Swapping side chains on a computed minibinder for a YbjN domain-containing protein

The surface in question today was a mostly helical patch near the start of the target, a YbjN domain-containing protein from Myxococcales bacterium. The binder was a 79-residue minibinder. Every structure here was computed, and so was every verdict on binding; nothing was measured at the bench.

Target sequence: MNILSLAAQAASMKGWPSQQQPSGELRVEVVTVPGRTQLVTISMAYDGDREPAAFIWSKAAEVNAKNDPWGLLRLNMQLTYGRVAVKGNDVIVLHAMLDRSSDITEVTKALYWVAKAADDLERDTYGAYADVL

Starting binder sequence: SLLTFDSADNAKEFVRLALEEKGFGNPNGEQIRQAIVDFAKKDPAAAKELLDTIEKSGKMLDNPNVKKLIADLRAIIAS

Predicted structure:
Amino acid sequence: MNILSLAAQAASMKGWPSQQQPSGELRVEVVTVPGRTQLVTISMAYDGDREPAAFIWSKAAEVNAKNDPWGLLRLNMQLTYGRVAVKGNDVIVLHAMLDRSSDITEVTKALYWVAKAADDLERDTYGAYADVL
Amino acid sequence: SLLTFDSADNAKEFVRLALEEKGFGNPNGEQIRQAIVDFAKKDPAAAKELLDTIEKSGKMLDNPNVKKLIADLRAIIAS
């Protein structure tokens, strides 16, 4: 079972809306609190051994001069699922999983905790304006 | 559709988790029922295992999607 299918299973049982993009990526609207969702994207890639893997990721903020890179690195020590990274001009939370050994429980946890970490970081970064994202 | 199953064990574990999470009662409940039925039509031997999983759980048995799923699985077993 590939991770995109496992993510579709997870989203369905959790009641999270999801949609596959023309690129083949899956987008899931993870409910972090009642009435609010955080967008999580699942993209297929390859690990260092060229085996299929997935990146489960969510945008938290845009890169700007007020970011605290050392604080973000310290946050990485507190995350079980996901790590803070920079992708282009975006600060994201990113989690990688090996395709062939993944299961629905791990994918469900990764979806939720990546979403939760990105949502929390977004709220910490923007405060009252976080609902724009 | 990405909501598919590649084995009876995968489908049974999904059904067990979906019952635990009350997923048959969420907005995706009908989609969940249909995906399980589609799998059971392709693997009719799994239909009895799926039915046993649902009935053994005792969860959500009054839910309309679960009731219809039970009926659908019984029809597959009987065919």

On the target, the binder covered Met1, Leu4, Gln9, Ser12, Met13, Lys14, Gly15 and Gln20, with Ile104 joining from a distant part of the chain. This patch mixes greasy side chains, polar groups, exposed backbone and one positive charge. The binder met it with a leading loop, residues 2 to 6, then its first helix, the loop after that helix, and Ile32 on its second helix. Leu2, Leu3, Phe5, Phe14 and Leu17 supplied greasy contact. Asp6, Asn26 and Asn28 used their side chains to hydrogen-bond to target backbone, while Thr4 used its own backbone to reach the target's Gln9. Glu21 formed a salt bridge with the target's Lys14. Each variant below was compared with the best design at that point, which I call the parent sequence.

1. The variant was Leu2Phe+Phe14Glu. In the parent sequence, Leu2 in the leading loop lay against the target's Leu4 and Gln20, and Phe14 on the first helix covered Gln9 and Met13. We flagged Leu2Phe+Phe14Glu as probably much looser than the parent sequence, which stayed in place. The model could not settle on a docked arrangement, so neither new side chain had contacts we could trust. One likely factor is that glutamate puts a charge where a greasy ring had met Met13, though the pair cannot be separated.

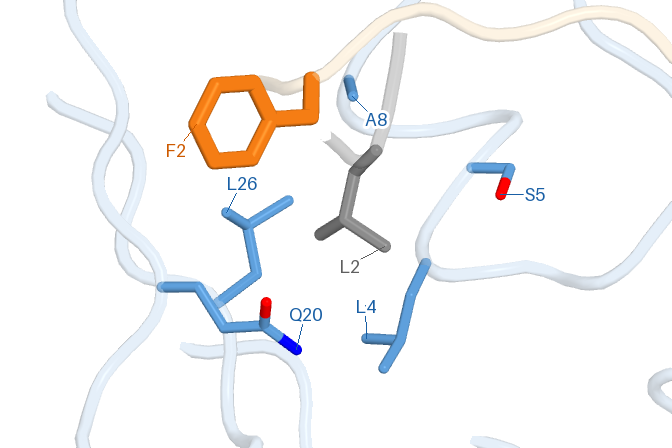
Close-up of Leu2Phe, with the variant laid onto the earlier design's pose, showing the old side chain in gray, the new one in orange and target residues Leu4, Ser5, Ala8, Gln20 and Leu26 in blue. In every panel, a dashed line is a polar contact in that particular model; some don't hold up in repeat predictions, and the text doesn't count them.

2. Next came Asp6Val+Asn28Trp. Both old residues sat in loops and used their side chains to hydrogen-bond to target backbone: Asp6 at Met1, Asn28 at Ser12. Each also lay against the same residue it bonded. When Asp6Val+Asn28Trp was introduced into the parent sequence, predicted binding to the target was severely weakened, and the swaps were dropped. No reliable docked arrangement emerged. Valine's side chain cannot hydrogen-bond, and tryptophan is far bulkier than asparagine, so either swap may have contributed.

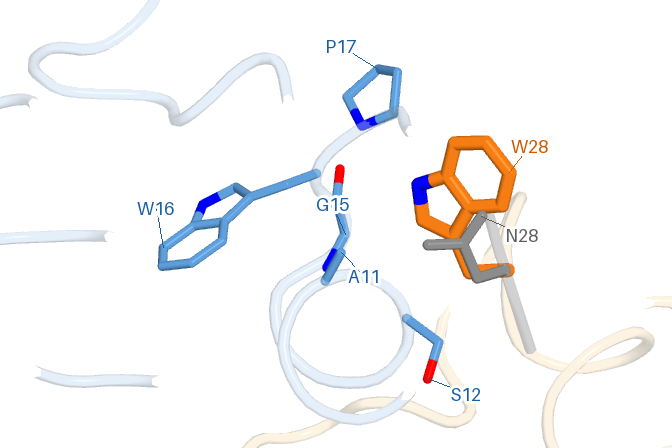
Close-up of Asn28Trp, with the variant laid onto the earlier design's pose and target residues Ala11, Ser12, Gly15, Trp16 and Pro17 drawn.

3. This variant was Leu3Pro+Glu13Ser. Leu3, in the leading loop, packed against the target's Gln9 and Ser12. Glu13, on the first helix, only grazed Ile104. Relative to the parent sequence, Leu3Pro+Glu13Ser greatly weakened the predicted association with the target, so the parent sequence carried on unchanged. The new residues could not be placed against the target with any confidence. Proline is more rigid than leucine and smaller, which may have cost the loop its fit, but the serine swap came along with it.

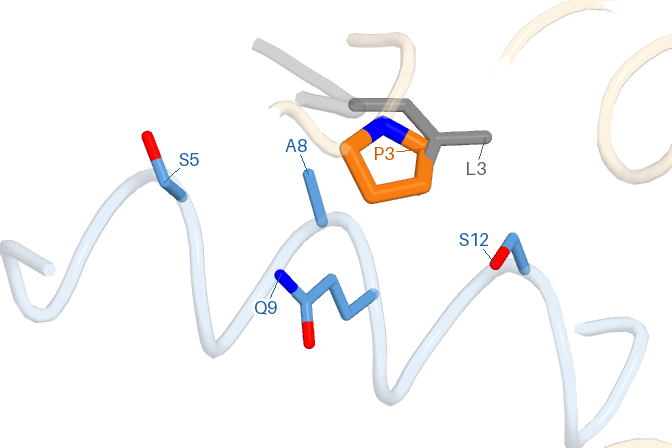
Close-up of Leu3Pro, with the variant laid onto the earlier design's pose and target residues Ser5, Ala8, Gln9 and Ser12 drawn.

4. Here a single swap was tried, Phe14Gly. Phe14 was the first-helix ring lying over the target's Gln9 and Met13. Here was the call for Phe14Gly: predicted binding was down, by a clear but not extreme margin, and the parent sequence was kept. The binder settled into a different pose, with Gly14 making only slight contact with the target's Pro22. Glycine has no side chain to replace the ring's greasy surface, which probably explains at least part of the loss.

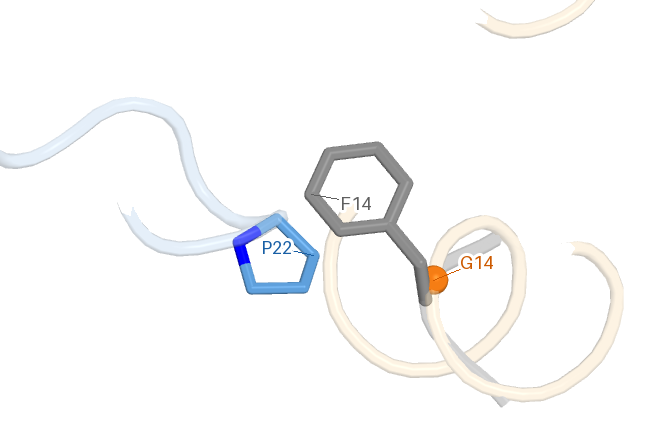
Close-up of Phe14Gly, with the old binder laid onto the new pose and target residue Pro22 drawn.

5. The variant was Asn28Leu+Ile32Leu. Asn28's side chain hydrogen-bonded to the backbone of the target's Ser12, and Ile32, on the second helix, packed against that same serine. We flagged Asn28Leu+Ile32Leu as probably much looser than the parent sequence, which was retained. The model gave no dependable placement for either leucine. Leucine cannot make asparagine's side-chain hydrogen bond, a plausible cost at position 28, while the share owed to Ile32Leu stays unknown.

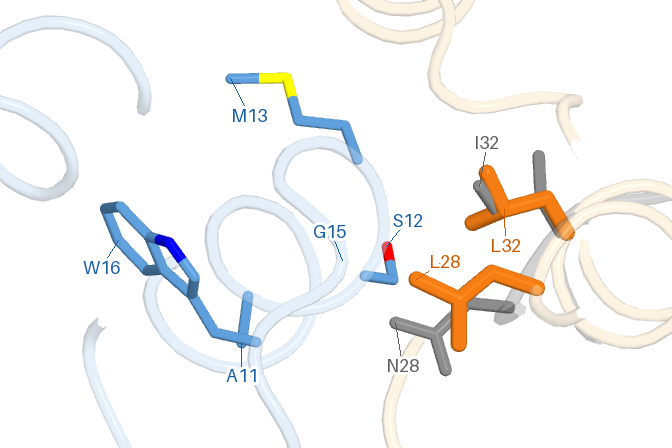
Close-up of Asn28Leu+Ile32Leu, with the variant laid onto the earlier design's pose and target residues Ala11, Ser12, Met13, Gly15 and Trp16 drawn.

6. Leu2Ser+Glu13Ile was the next variant. Leu2 still rested on the target's Leu4 and Gln20, and Glu13 still made only light contact with Ile104. When Leu2Ser+Glu13Ile was introduced into the parent sequence, predicted binding to the target fell sharply, and neither swap was kept. Again there was no trustworthy docked position. Serine is smaller and more polar than leucine, so it probably gave up greasy contact, but this pair does not show which swap mattered more.

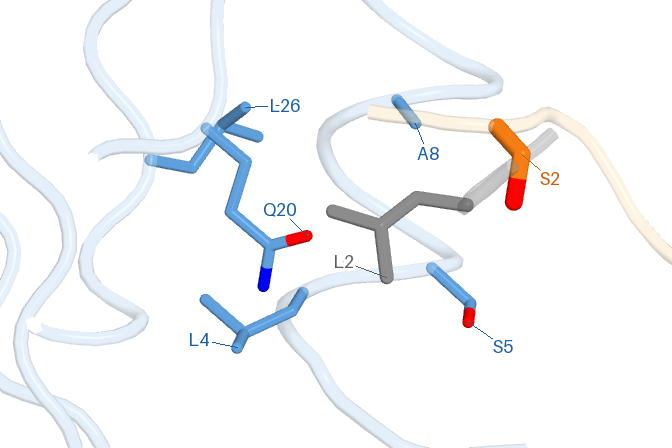
Close-up of Leu2Ser, with the variant laid onto the earlier design's pose and target residues Leu4, Ser5, Ala8, Gln20 and Leu26 drawn.

7. This variant was Ala18Ser+Thr53Ile. Ala18, on the first helix, just brushed the target's Met13. Thr53, on the third helix, had no lasting contact with the target. Relative to the parent sequence, Ala18Ser+Thr53Ile strengthened the predicted association with the target, by a plain margin, and the double variant became the new parent sequence. Ser18 brushed Met13 much as alanine had, Ile53 still touched nothing steadily, and Phe14 lost its packing on Met13. These contacts do not explain the gain, nor do they say which swap earned it.

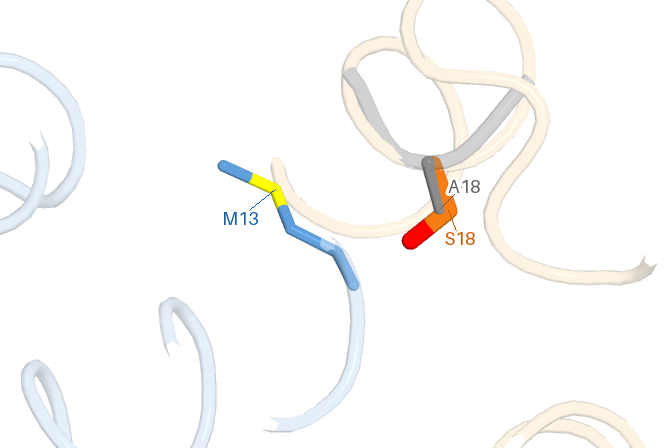
Close-up of Ala18Ser with target residue Met13 drawn.

8. Leu17Val was tried alone. Leu17, on the first helix, packed between the target's Met13 and Ile104, bridging two separate stretches of the target chain. Here was the call for Leu17Val: predicted binding was down, and by a lot, so the parent sequence stood. The model offered no firm position for Val17. Valine is just as greasy but smaller, so it may not have filled the space between those two target residues.

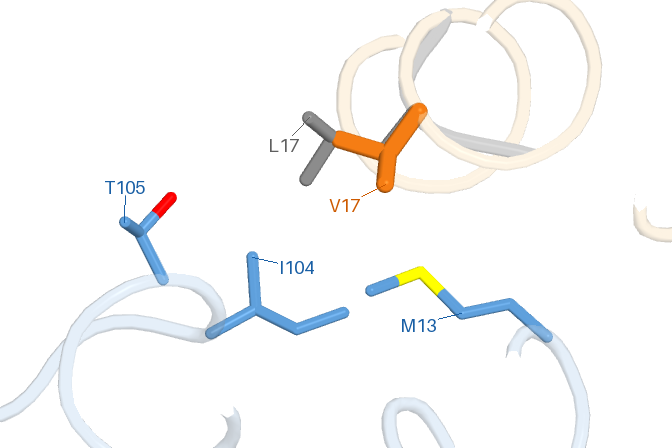
Close-up of Leu17Val, with the variant laid onto the earlier design's pose and target residues Met13, Ile104 and Thr105 drawn.

9. The swap was Leu2Met. By now Leu2 was packing against the target's Leu26 as well as Leu4 and Gln20. We flagged Leu2Met as probably much looser than the parent sequence, and it was not carried forward. No confident docking came back for Met2. Both side chains are greasy, so greasiness alone cannot be the whole requirement; leucine's branched shape may matter, but the contacts do not settle it.

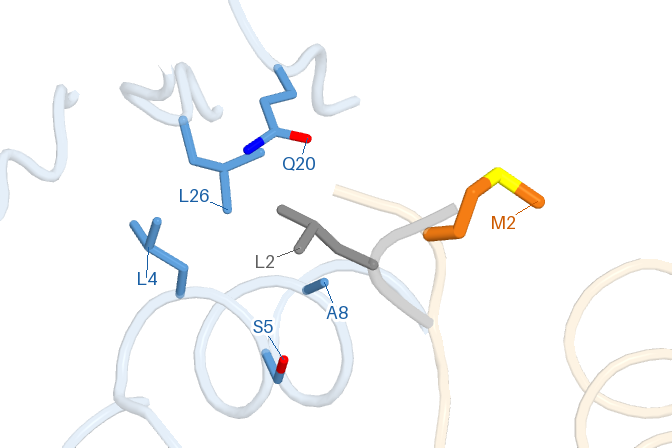
Close-up of Leu2Met, with the variant laid onto the earlier design's pose and target residues Leu4, Ser5, Ala8, Gln20 and Leu26 drawn.

10. Next was Ser18Phe, at a position changed earlier. Ser18 made only faint contact with the target's Met13. When Ser18Phe was introduced into the parent sequence, predicted binding to the target was badly weakened, and serine stayed. The model no longer held a convincing arrangement. Phenylalanine is much larger than serine, and the likeliest reading is that there was too little room for it beside Met13.

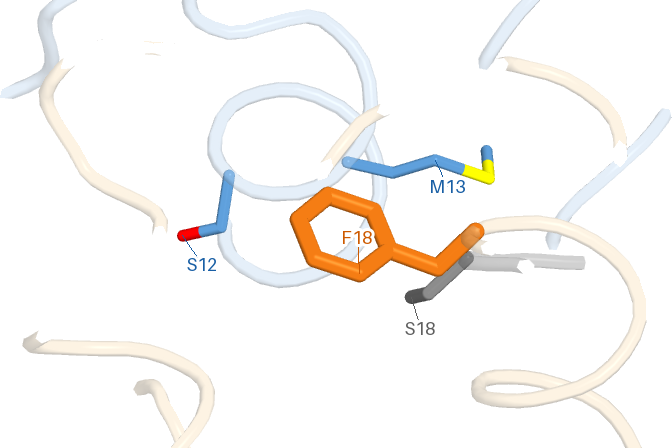
Close-up of Ser18Phe with target residues Ser12 and Met13 drawn.

11. Gly23Ala was another lone swap. Gly23, in the loop after the first helix, came only marginally close to the target's Met13. Relative to the parent sequence, Gly23Ala strengthened the predicted association with the target by a large margin, and it became the new parent sequence. Ala23 now packed on Met13. Nearby, Asn26 lost its hydrogen bonds to the backbone of Ser12 and Met13 and its packing on Gly15. Alanine's small greasy methyl group probably suits Met13, although that one contact hardly accounts for the size of the gain.

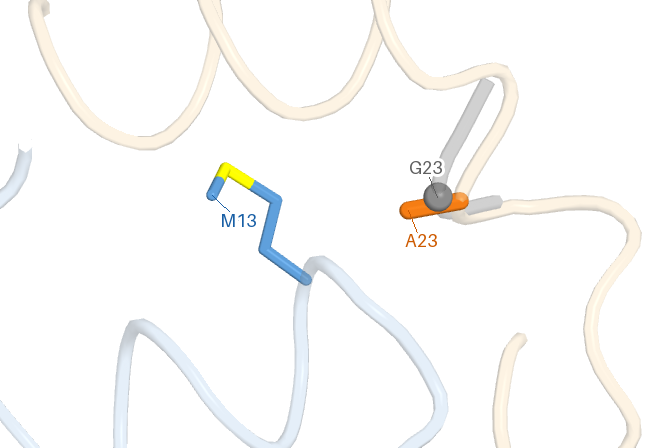
Close-up of Gly23Ala with target residue Met13 drawn.

12. The variant was Asp6Ile+Glu21Asp. Asp6 lay against the target's Met1, and Glu21, on the first helix, packed on Met13 and Lys14 while holding its salt bridge with Lys14. Here was the call for Asp6Ile+Glu21Asp: predicted binding was far down, and the parent sequence remained. Ile6 packed on the target's Asn2, Ser5 and Leu6. Asp21 kept the salt bridge but lost the packing. Glu13 gained contact with Ile104, and Asn26 regained a hydrogen bond to Met13's backbone. Aspartate's shorter side chain may explain the lost packing, but the pair hides which swap did the harm.

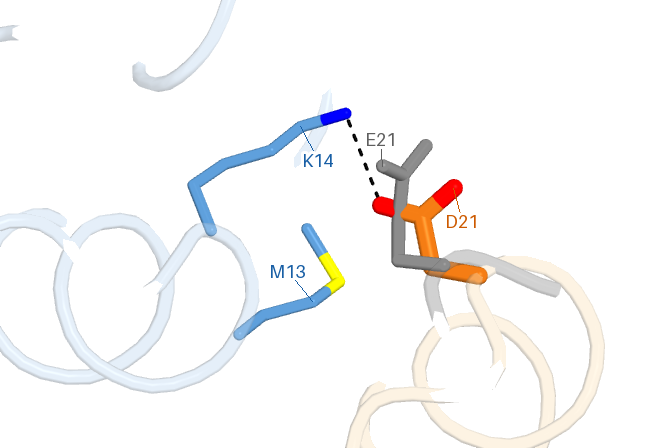
Close-up of Glu21Asp with target residues Met13 and Lys14 drawn.

13. This time Glu13Leu was made by itself. Glu13 skimmed the target's Ile104 and Thr105 without packing firmly on either. We flagged Glu13Leu as probably much looser than the parent sequence, so glutamate stayed. Leu13 did pack on Ile104, a greasy pairing that looks favorable on paper. The contacts therefore do not explain the drop; the loss of glutamate's negative charge is one possibility.

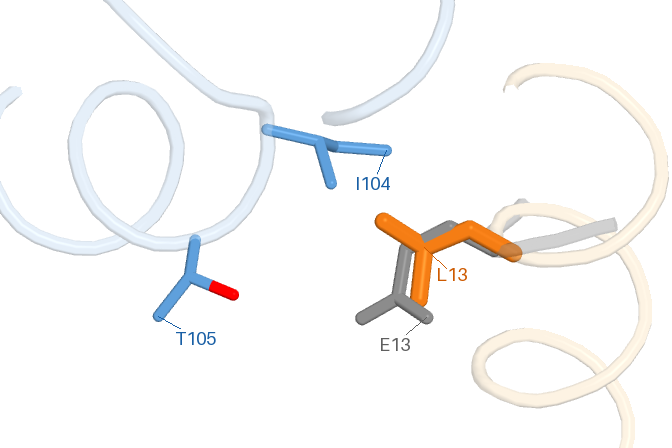
Close-up of Glu13Leu with target residues Ile104 and Thr105 drawn.

14. Phe5Asn went back to the leading loop. Phe5 packed its ring against the target's Gln9. When Phe5Asn was introduced into the parent sequence, predicted binding to the target was heavily weakened, and the swap was discarded. Asn5 had no position the model could support. Asparagine is smaller, polar and not aromatic, so it probably could not replace the broad surface the ring had laid on Gln9.

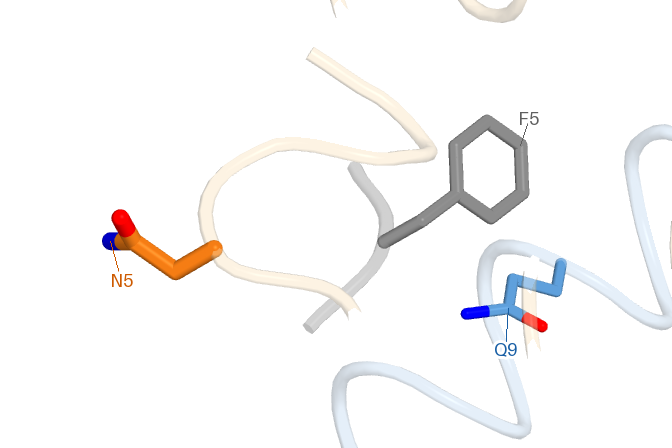
Close-up of Phe5Asn, with the variant laid onto the earlier design's pose and target residue Gln9 drawn.

15. The variant was Thr4Glu+Leu17Phe. Thr4 used its backbone to hydrogen-bond to the target's Gln9, and Leu17 packed on Met13 and Ile104. Relative to the parent sequence, Thr4Glu+Leu17Phe greatly weakened the predicted association with the target, and the parent sequence was kept. Yet Glu4 held the backbone bond, Phe17 touched the same two residues, and Asp6 and Asn26 gained hydrogen bonds to the backbone of Met1 and Met13. The listed contacts give no reason for the loss.

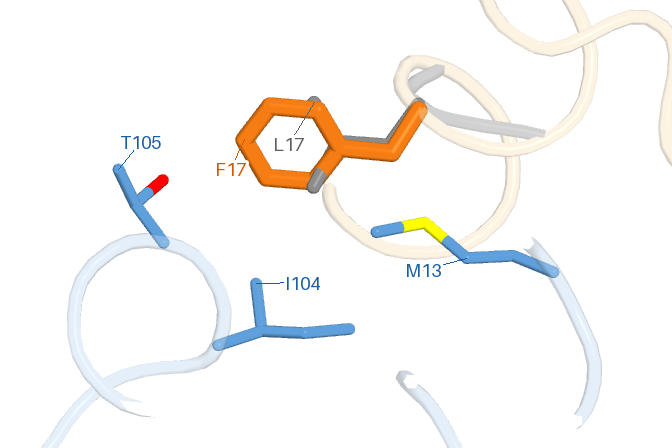
Close-up of Leu17Phe with target residues Met13, Ile104 and Thr105 drawn.

16. Leu2Gln+Thr4Glu was tried next. Leu2 now packed on the target's Gln20 alone, and Thr4 still made its backbone bond to Gln9. Here was the call for Leu2Gln+Thr4Glu: predicted binding was steeply down, and neither swap was adopted. Gln2 kept no steady contact, and Ile32 came away from Ser12. Glu4 preserved the backbone bond, and Asp6 gained one from its side chain to Met1's backbone. Glutamine is polar where leucine was greasy, which may explain the lost packing at position 2.

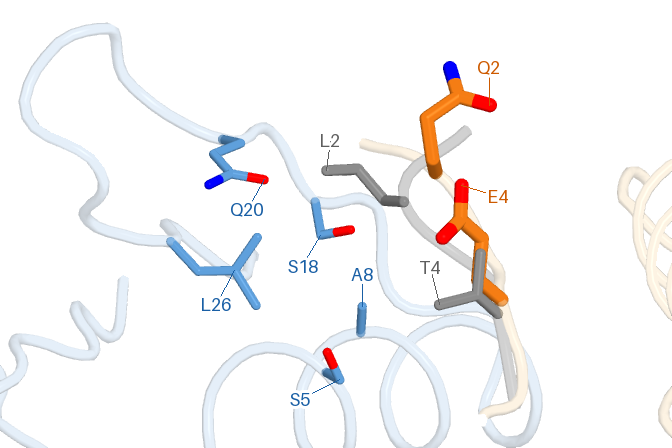
Close-up of Leu2Gln+Thr4Glu with target residues Ser5, Ala8, Ser18, Gln20 and Leu26 drawn.

The overall best was therefore the variant that added Gly23Ala to Ala18Ser+Thr53Ile, and it was predicted to bind far better than the starting design.

Final binder sequence: SLLTFDSADNAKEFVRLSLEEKAFGNPNGEQIRQAIVDFAKKDPAAAKELLDIIEKSGKMLDNPNVKKLIADLRAIIAS

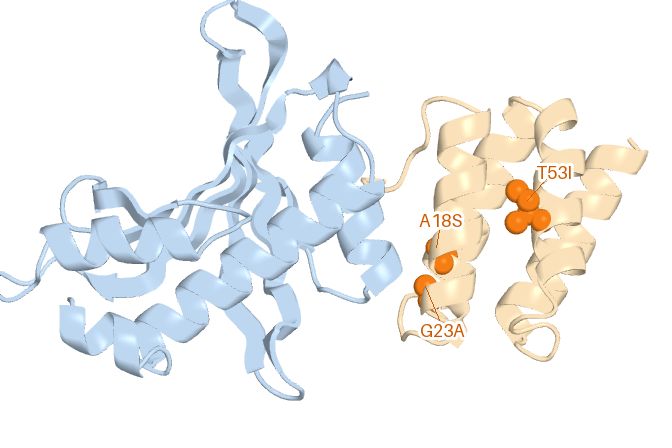
The whole final complex, with the target in pale blue, the binder in pale orange and the side chains that differ from the start shown as orange spheres.

What, then, does this target want from a binder? The predictions favor a greasy leading loop. Leucine at position 2 outdid every replacement tried, including methionine on its own, so shape seems to count as well as greasiness. Leucine at position 3 also looks worth keeping, though proline there was tested only alongside another swap. Position 5 favors an aromatic ring over Gln9, and position 14 favors phenylalanine over glycine.

Leucine at position 17 appears to be the best fit between Met13 and Ile104. Valine alone was much worse, while phenylalanine was tested only with Thr4Glu. Around Met13, the predictions favor small residues: serine rather than phenylalanine at 18, and alanine rather than glycine at 23.

The polar positions call for more caution. Keep the acid at 6 near Met1, the glutamate at 21 facing Lys14, and the asparagine at 28 that bonds to Ser12's backbone, but remember that all their replacements came in pairs. Glutamate at 13 is better supported, since leucine alone was much worse despite gaining contact. At position 4 the useful bond comes from the backbone, and it survived glutamate, yet both variants carrying that swap did poorly. Isoleucine at 32 is a sensible default, not a proven need.

Above all, avoid trading greasy loop residues for polar ones, crowding position 18, or trusting a new contact as proof of a better binder.